A nanobody against a Micrarchaeota translation elongation factor-like protein

The binder covers a patch of beta strands and neighbouring loops, where aromatic and small residues lie among charged ones. The target is a translation elongation factor-like protein from unclassified Candidatus Micrarchaeota, possibly a single domain of it. All structures and outcomes here come from computation, not experiment.

Target sequence: MEKTEVGKVFNYFAKIGVAAINLTGDLKAGNRIYVESSEPFEQTVESMQIEHETVREAKAGDGIGMKMAKPCHKGNRIYKIVE

Starting nanobody: EVQLQASGGGLVQAGGSLRLSCAASGRGAGGPATAWFRQAPGKEREFVTAIEWIGGSTSYTDSVKGRFTISRDNAKNTVYLEMNSLKPEDTAVYYCATSRGFIDEPSDWLRLANYWGQGTQVTVSS

Computed backbone of the complex, before any changes:
Amino acid sequence: MEKTEVGKVFNYFAKIGVAAINLTGDLKAGNRIYVESSEPFEQTVESMQIEHETVREAKAGDGIGMKMAKPCHKGNRIYKIVE
Amino acid sequence: EVQLQASGGGLVQAGGSLRLSCAASGRGAGGPATAWFRQAPGKEREFVTAIEWIGGSTSYTDSVKGRFTISRDNAKNTVYLEMNSLKPEDTAVYYCATSRGFIDEPSDWLRLANYWGQGTQVTVSS
């Protein structure tokens, strides 16, 4: 399985299940990601938010909000899974 | 194309109050984080305060805690700085900056901020 690092968790808000993520690569709704947490997991990017707005795409350098399937922590790396 | 407009500066007596505004225009200008910096004559630009969109997290330099309050109006894409109990030491040009990403440390703003406003002069007389 090939994967490319595309982000790093800046903060995680457990009450609402949302991670604030700083992107280092591009990401789109529908992409598969691997979250390198203490209990690593994969998920599909269902939606992303920038400034309270849902976006379908985000680019390297963007800070985004994303609903996470499982908890994560500041510093956890996010990878985009490449076919 | 992305513009930050800082306004609201002026001359006030010590103990007075001012409200600064940082209005962002253009897509992406109002990023997830906005900070205020200030620069007094002959000194380096220094961090004052910052606010993040997610979680509403704020941070302040020690010298302004309890006197300054940063806030954000997401509908207007504008960040405000309420300055109370102003001191002559607060005299400076105040600059706002935004970043498309989240910035952890105040010192990283100078390297990582994407956009800077022109600045607004605050003068506090003794």
């Amino acid at each position: 399985m090939e994967k490319t690092e595309v982000g790093k968790v800046f903060n995680y808000f457990a009450k609402i299940g949302v991670a604030a993520i700083n992107l280092t690569g591009d990401l789109k709704a529908g992409n598969r990601i691997y979250v390198e947490s203490s209990e690593p997991f994969e998920q599909t990017v269902e939606s992303m938010q920038i400034e309270h707005e849902t976006v379908r795409e985000a680019k390297a350098g963007d800070g985004i909000g994303m609903k996470m399937a499982k908890p994560c922590h500041k510093g956890n790396r996010i990878y985009k899974i490449v076919e | 194309e992305v513009q930050l407009q800082a306004s609201g500066g002026g001359l006030v007596q010590a103990g007075g109050s001012l409200r600064l505004s940082c209005a962002a225009s253009g897509r992406g200008a109002g990023g997830p984080a906005t900070a205020w910096f200030r620069q007094a004559p002959g000194k380096e630009r220094e961090f004052v305060t910052a606010i993040e969109w997610i979680g509403g997290s704020t941070s302040y330099t020690d010298s302004v805690k309890g006197r300054f309050t940063i806030s954000r109006d997401n509908a207007k894409n504008t960040v405000y700085l309420e300055m109370n109990s102003l001191k002559p030491e607060d005299t400076a040009v105040y600059y706002c900056a935004t970043s498309r990403g989240f910035i952890d440390e105040p010192s990283d703003w100078l390297r990582l901020a994407n956009y800077w406003g022109q600045g607004t002069q605050v003068t506090v007389s003794s």

Numbering is sequential along each chain, with no antibody scheme applied. Every mutation is in the binder. Each variant is made from and compared with the reference, the best design so far.

Q: What do E52W/F102S do to the starting design?

A: The variant ranks far worse. In CDR2, E52 touched target F10, while F102 in CDR3 lay against target F10, A20, I21, N22 and G63. The variant cannot be placed reliably on the target. Removing so well-connected a ring is a likely cause, though the bulky tryptophan may contribute.

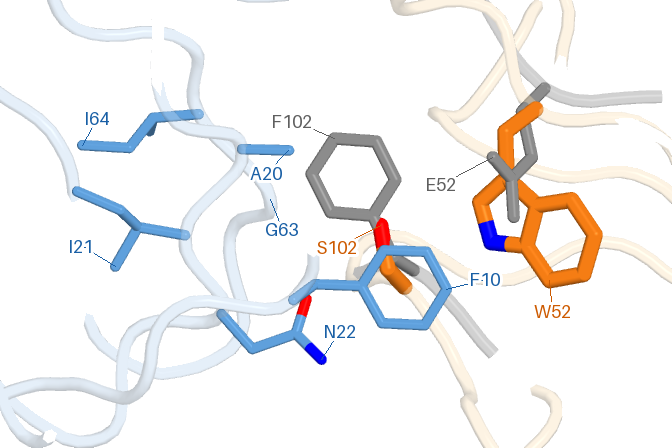
F102S and E52W near target F10, A20 and N22, with old side chains gray, new ones orange and target residues blue. Here and below, any dashes link polar atoms that lie close in one sampled model; the text goes by what most predictions agree on, which may be fewer bonds.

Q: How do G31S/W53Y fare?

A: They rank better and become the reference. In CDR1, S31 keeps the backbone hydrogen bond to target E51. In CDR2, Y53 still leans on target E51 but gives up tryptophan's contact and hydrogen bond with target H52, and binder I54 loses target A20. These losses do not explain the gain.

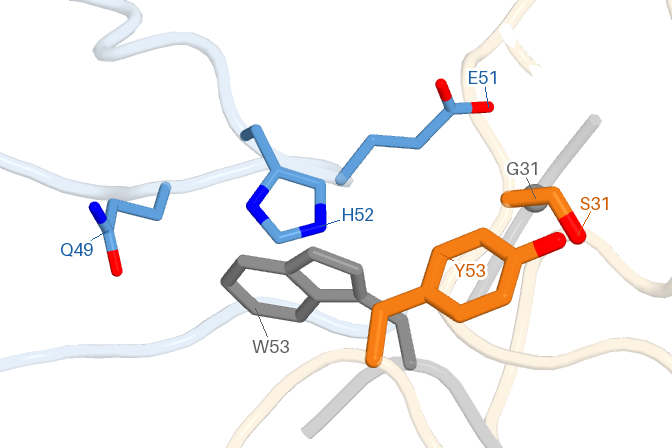
W53Y and G31S beside target Q49, E51 and H52.

Q: What about G101K/F102Q in CDR3?

A: The result ranks far worse. G101 only grazed target N22 and G61 to G63, while F102 had extensive contacts, now including target I64. No dependable binding arrangement emerges for the variant. Lysine may crowd the loop, and polar glutamine probably replaces the ring poorly.

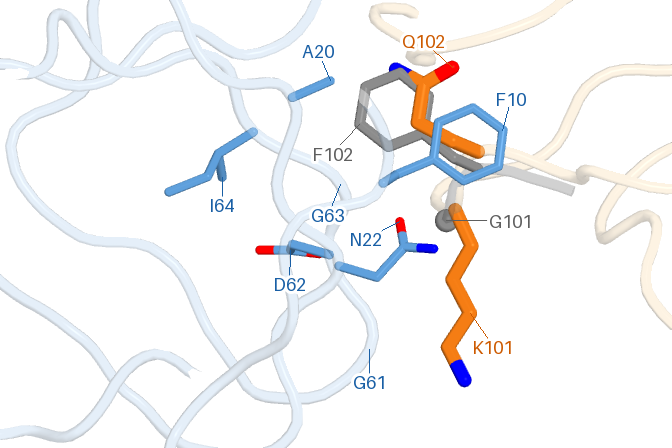
F102Q and G101K with target F10, N22 and G61 to I64.

Q: And Y53F/F102L/I103V?

A: This variant ranks worse. F53 touches target E51 as tyrosine did, V103 remains at the fringe of target F10, and binder I54 regains target A20. L102 keeps most of the ring's contacts but misses target I21 and I64, suggesting that leucine fills the site less completely.

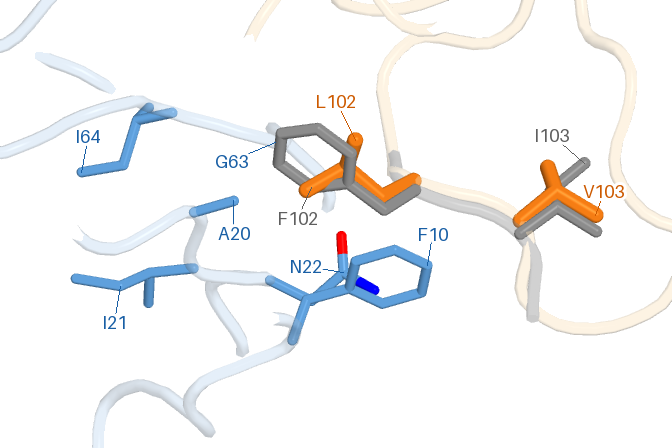
F102L and I103V near target F10, I21 and I64.

Q: What happens with G30A/S31L/G101P?

A: The ranking is worse. In CDR1, A30 makes fuller contact with target E51 than glycine did, and L31 preserves the backbone bond to it. P101, like glycine, only skims the target. The contacts offer no explanation, though replacing two flexible glycines could strain the loops.

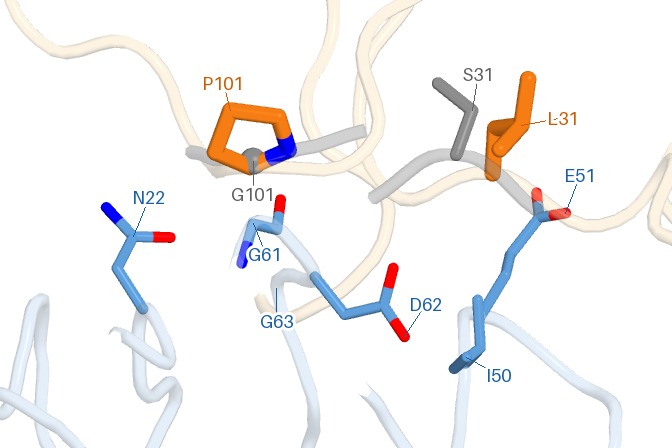
G101P and S31L near target N22, E51 and G61 to G63.

Q: Where do G55A/D104E leave the design?

A: It ranks better, and both mutations carry forward. In CDR2, alanine's methyl group meets target F13, which glycine hardly reached. In CDR3, E104 retains aspartate's contact with target F10 and salt bridge to target K74. Binder E52 shifts from target F10 to F13, and binder I54 gains target V18. Fuller hydrophobic contact may help, but neither mutation is tested alone.

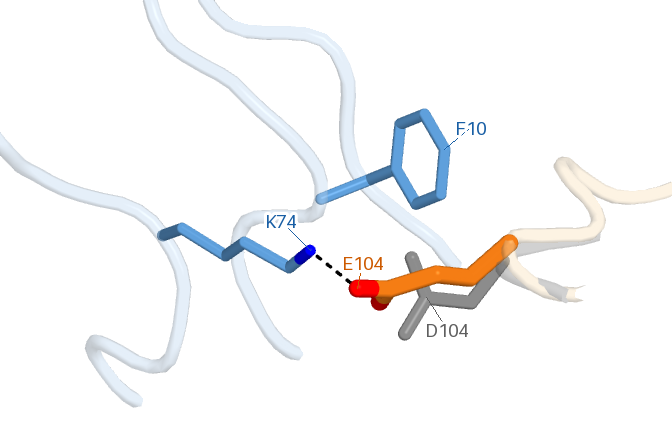
D104E beside target F10 and K74.

Q: How do E52I/S99T/L110E compare?

A: They rank worse. I52 touches target F10 where glutamate touched F13, and binder I54 loses target V18. CDR3 positions 99 and 110 have no lasting target contact before or after, so any effect there is presumably indirect.

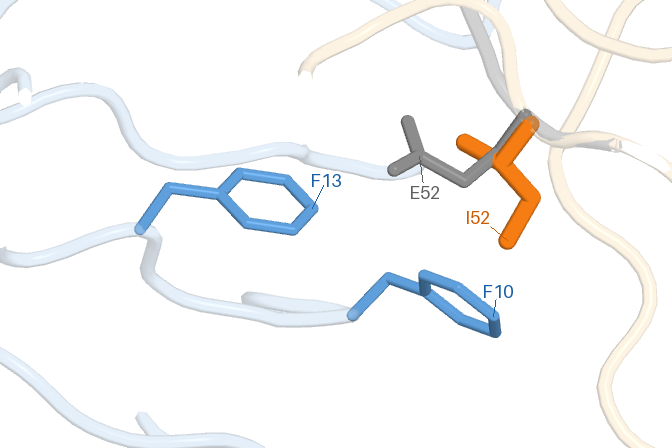
E52I with target F10 and F13.

Q: What comes of S31W/A55V?

A: A worse ranking follows. W31 keeps the backbone bond to target E51 without adding contacts, and V55 meets target F13 as alanine did. However, binder E52 loses target F13 and binder I54 loses target V18. The extra bulk may nudge CDR2 out of place.

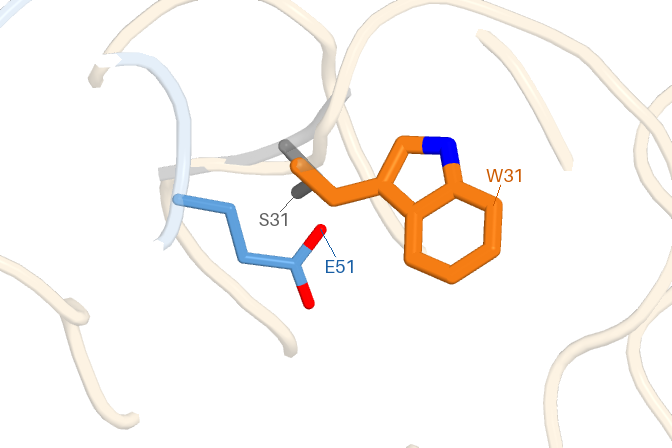
S31W beside target E51.

Q: What is the effect of A33M/E52I/L112D?

A: The variant ranks better and is the new reference. I52 again trades target F13 for F10, a natural partner for a hydrophobic side chain, and binder I54 again loses target V18. Positions 33 in CDR1 and 112 in CDR3 make no stable target contact either way. The same interface changes accompanied a worse ranking earlier, so the other mutations probably matter, perhaps through loop shape.

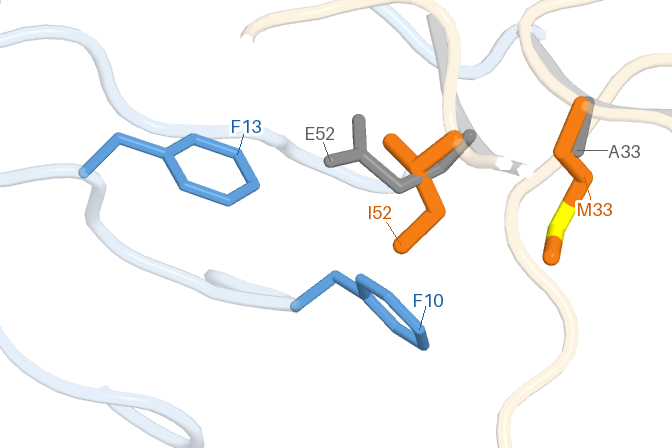
E52I and A33M, shown with target F10 and F13.

Q: How does the design respond to R100N/F102W?

A: It ranks far worse. In CDR3, R100 formed a salt bridge with target D62, hydrogen-bonded to the target A60 backbone and touched target G61. Short, neutral asparagine keeps only the backbone bond to target G63. W102 retains phenylalanine's contacts and adds hydrogen bonds to the target I21 and I64 backbones, while binder I52 moves from target F10 to F13. Losing arginine's interactions plausibly contributes.

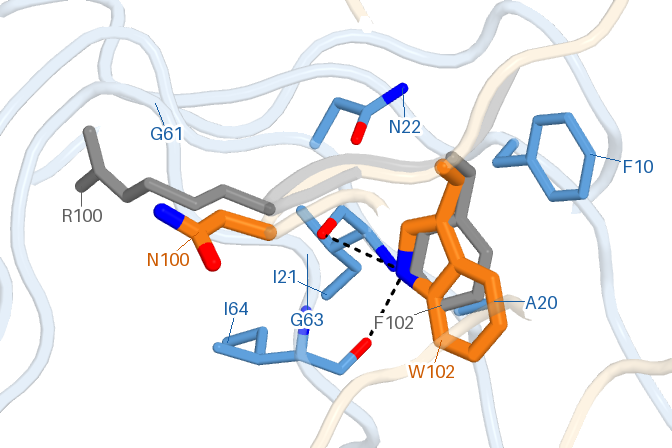
F102W and R100N near target I21, G61, G63 and I64.

Q: What do G30D/I52A/Y53F bring?

A: They rank far worse. D30 puts a negative charge against target E51 and target E53, where repulsion is expected. A52 no longer reaches target F10, and binder R100 loses target G61. F53 extends its contact to target Q49 and I50, apparently without making up the difference.

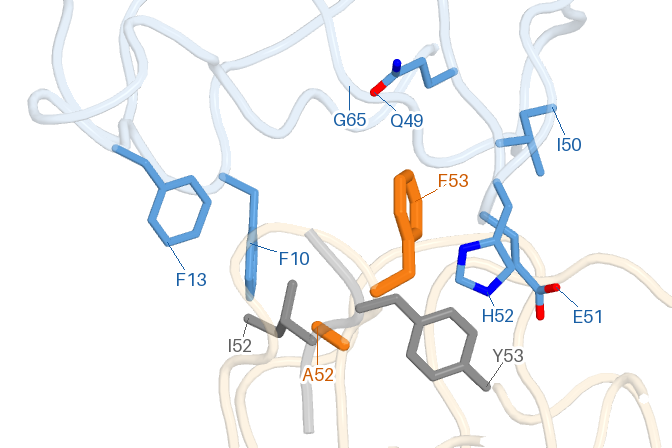
Y53F and I52A with target F10 and Q49 to H52.

Q: And S31G/F102W?

A: This pair ranks far worse. G31 loses serine's backbone bond to target E51, while W102 again keeps the ring contacts and adds two hydrogen bonds. Since R100 is retained here, tryptophan itself comes under suspicion, perhaps for its size, although S31G could share the blame.

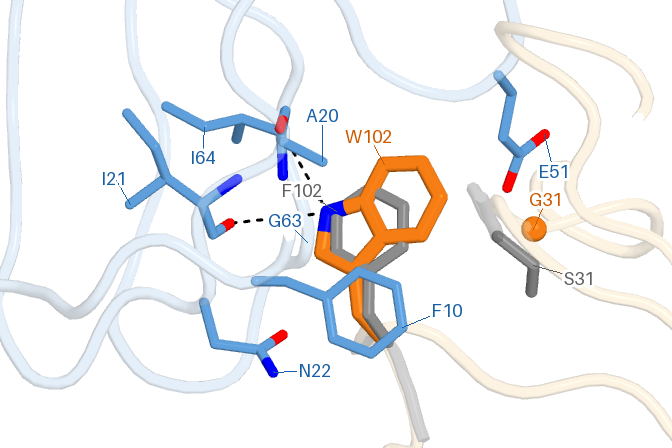
F102W and S31G with target I21, E51 and I64.

Q: How do P32F/S57L turn out?

A: Their ranking is far worse. In CDR1, proline touched target G63, and phenylalanine also spreads over target Q49 to E51 and I64. In CDR2, L57 gives up serine's contact with target F13 and just brushes target N11. Framework R72 gains a hydrogen bond to target H52, but binder R100 loses target A60 and G61, and binder F102 loses target I64. The new ring may displace CDR3.

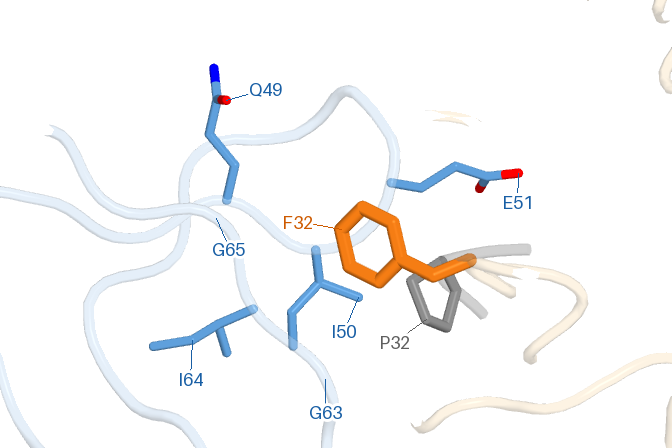
P32F beside target Q49 to E51 and G63 to G65.

Q: What follows from Y53S/R100K/F102W?

A: The design ranks far worse. S53 still touches target E51, W102 makes its extra hydrogen bonds, and binder I52 loses target F10. K100, although positive, keeps only the backbone bond to target G63, with no salt bridge to target D62. Arginine's reach and forked tip may matter as well as its charge.

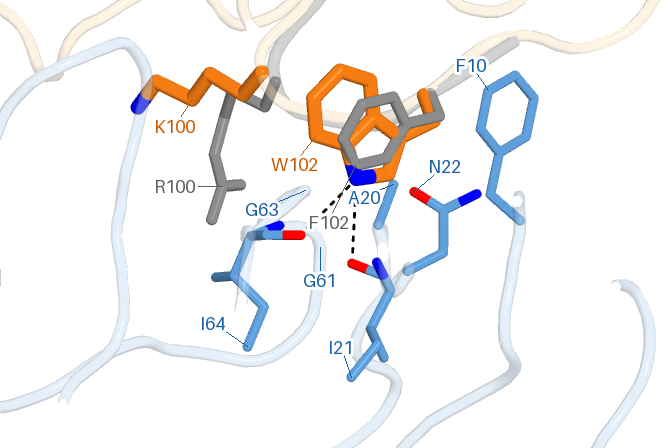
F102W and R100K near target F10, G61 and G63.

Q: What about T34S/E105N/L110E?

A: The variant ranks about level with the reference, which stays. Neither CDR1 position 34 nor the two CDR3 positions hold a steady target contact before or after. This suggests L110E was not the main reason for the earlier setback with E52I/S99T/L110E.

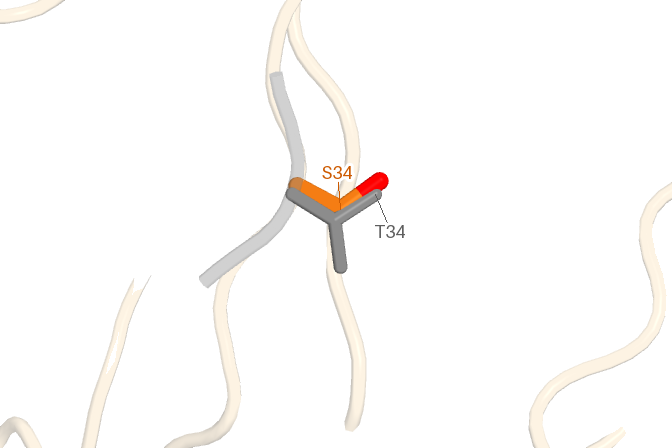
T34S, with no target residue near enough to show.

Q: How do T34S/S107A compare?

A: The ranking is essentially unchanged, and neither is kept. Position 107 in CDR3, like 34, stays out of regular contact with the target, which fits a tolerance for small substitutions.

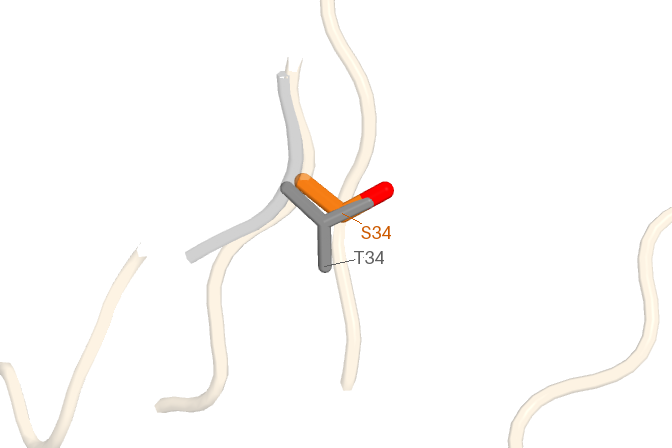
T34S, with no target residue in drawing range.

Q: What happens with G101F/F102G?

A: They rank far worse. F101 touches only target N22, and G102 keeps just the backbone bond to that residue. Binder R100 loses target A60 and G61, while binder M33 gains target F10 and binder Y53 gains contact and a hydrogen bond with target H52. A ring one position earlier apparently cannot fill the vacated site.

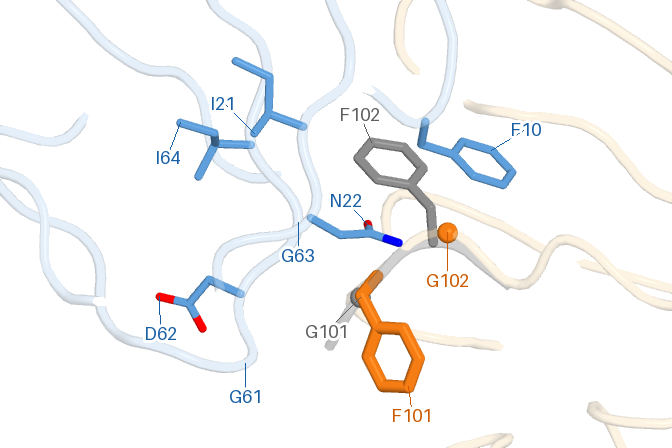
F102G and G101F near target F10, N22 and G61 to I64.

Q: How do Y53E/I54L in CDR2 fare?

A: The pair ranks worse. L54 adds target V18 and G65 to isoleucine's contacts with target F13 and A20. Binder E53 remains against target E51, replacing a neutral ring with a like charge, which may outweigh the extra contact.

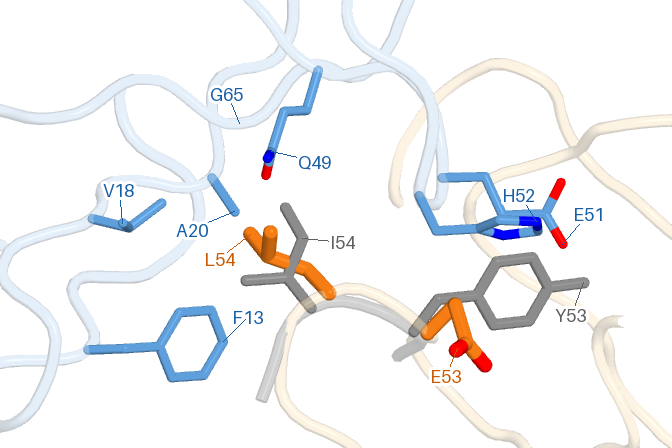
I54L and Y53E with target F13, V18, A20, E51 and G65.

The best design carries G31S/A33M/E52I/W53Y/G55A/D104E/L112D. It ranks far better than the start, and its interface is predicted with confidence.

Final sequence: EVQLQASGGGLVQAGGSLRLSCAASGRGAGSPMTAWFRQAPGKEREFVTAIIYIAGSTSYTDSVKGRFTISRDNAKNTVYLEMNSLKPEDTAVYYCATSRGFIEEPSDWLRDANYWGQGTQVTVSS

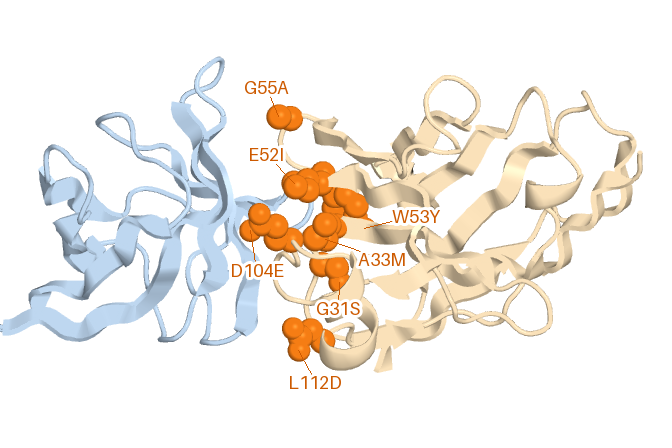
The final complex, with the target pale blue, the binder pale orange and side chains that differ from the start as orange spheres.

For this target, the predictions favor a CDR3 with phenylalanine at 102, lying across target F10, A20 to N22, G63 and I64. Every variant replacing it ranks lower, though each carries other mutations too. They also favor arginine at 100 for target D62 and A60, glycine at 101, and an acidic residue at 104 for target K74.

Around target F10, F13 and A20, the favored CDR2 offers isoleucines at 52 and 54 and small side chains at 55 and 57. Target E51 is met by the backbone of S31, the ring of Y53 and a salt bridge from framework R72, while framework N74 hydrogen-bonds to target H52.

The predictions argue against acidic side chains near target E51, bulky ones at binder positions 31 and 32, and changes that pull R100 from its partners. Extra contacts alone, such as those of W102 or F32, do not ensure a better ranking.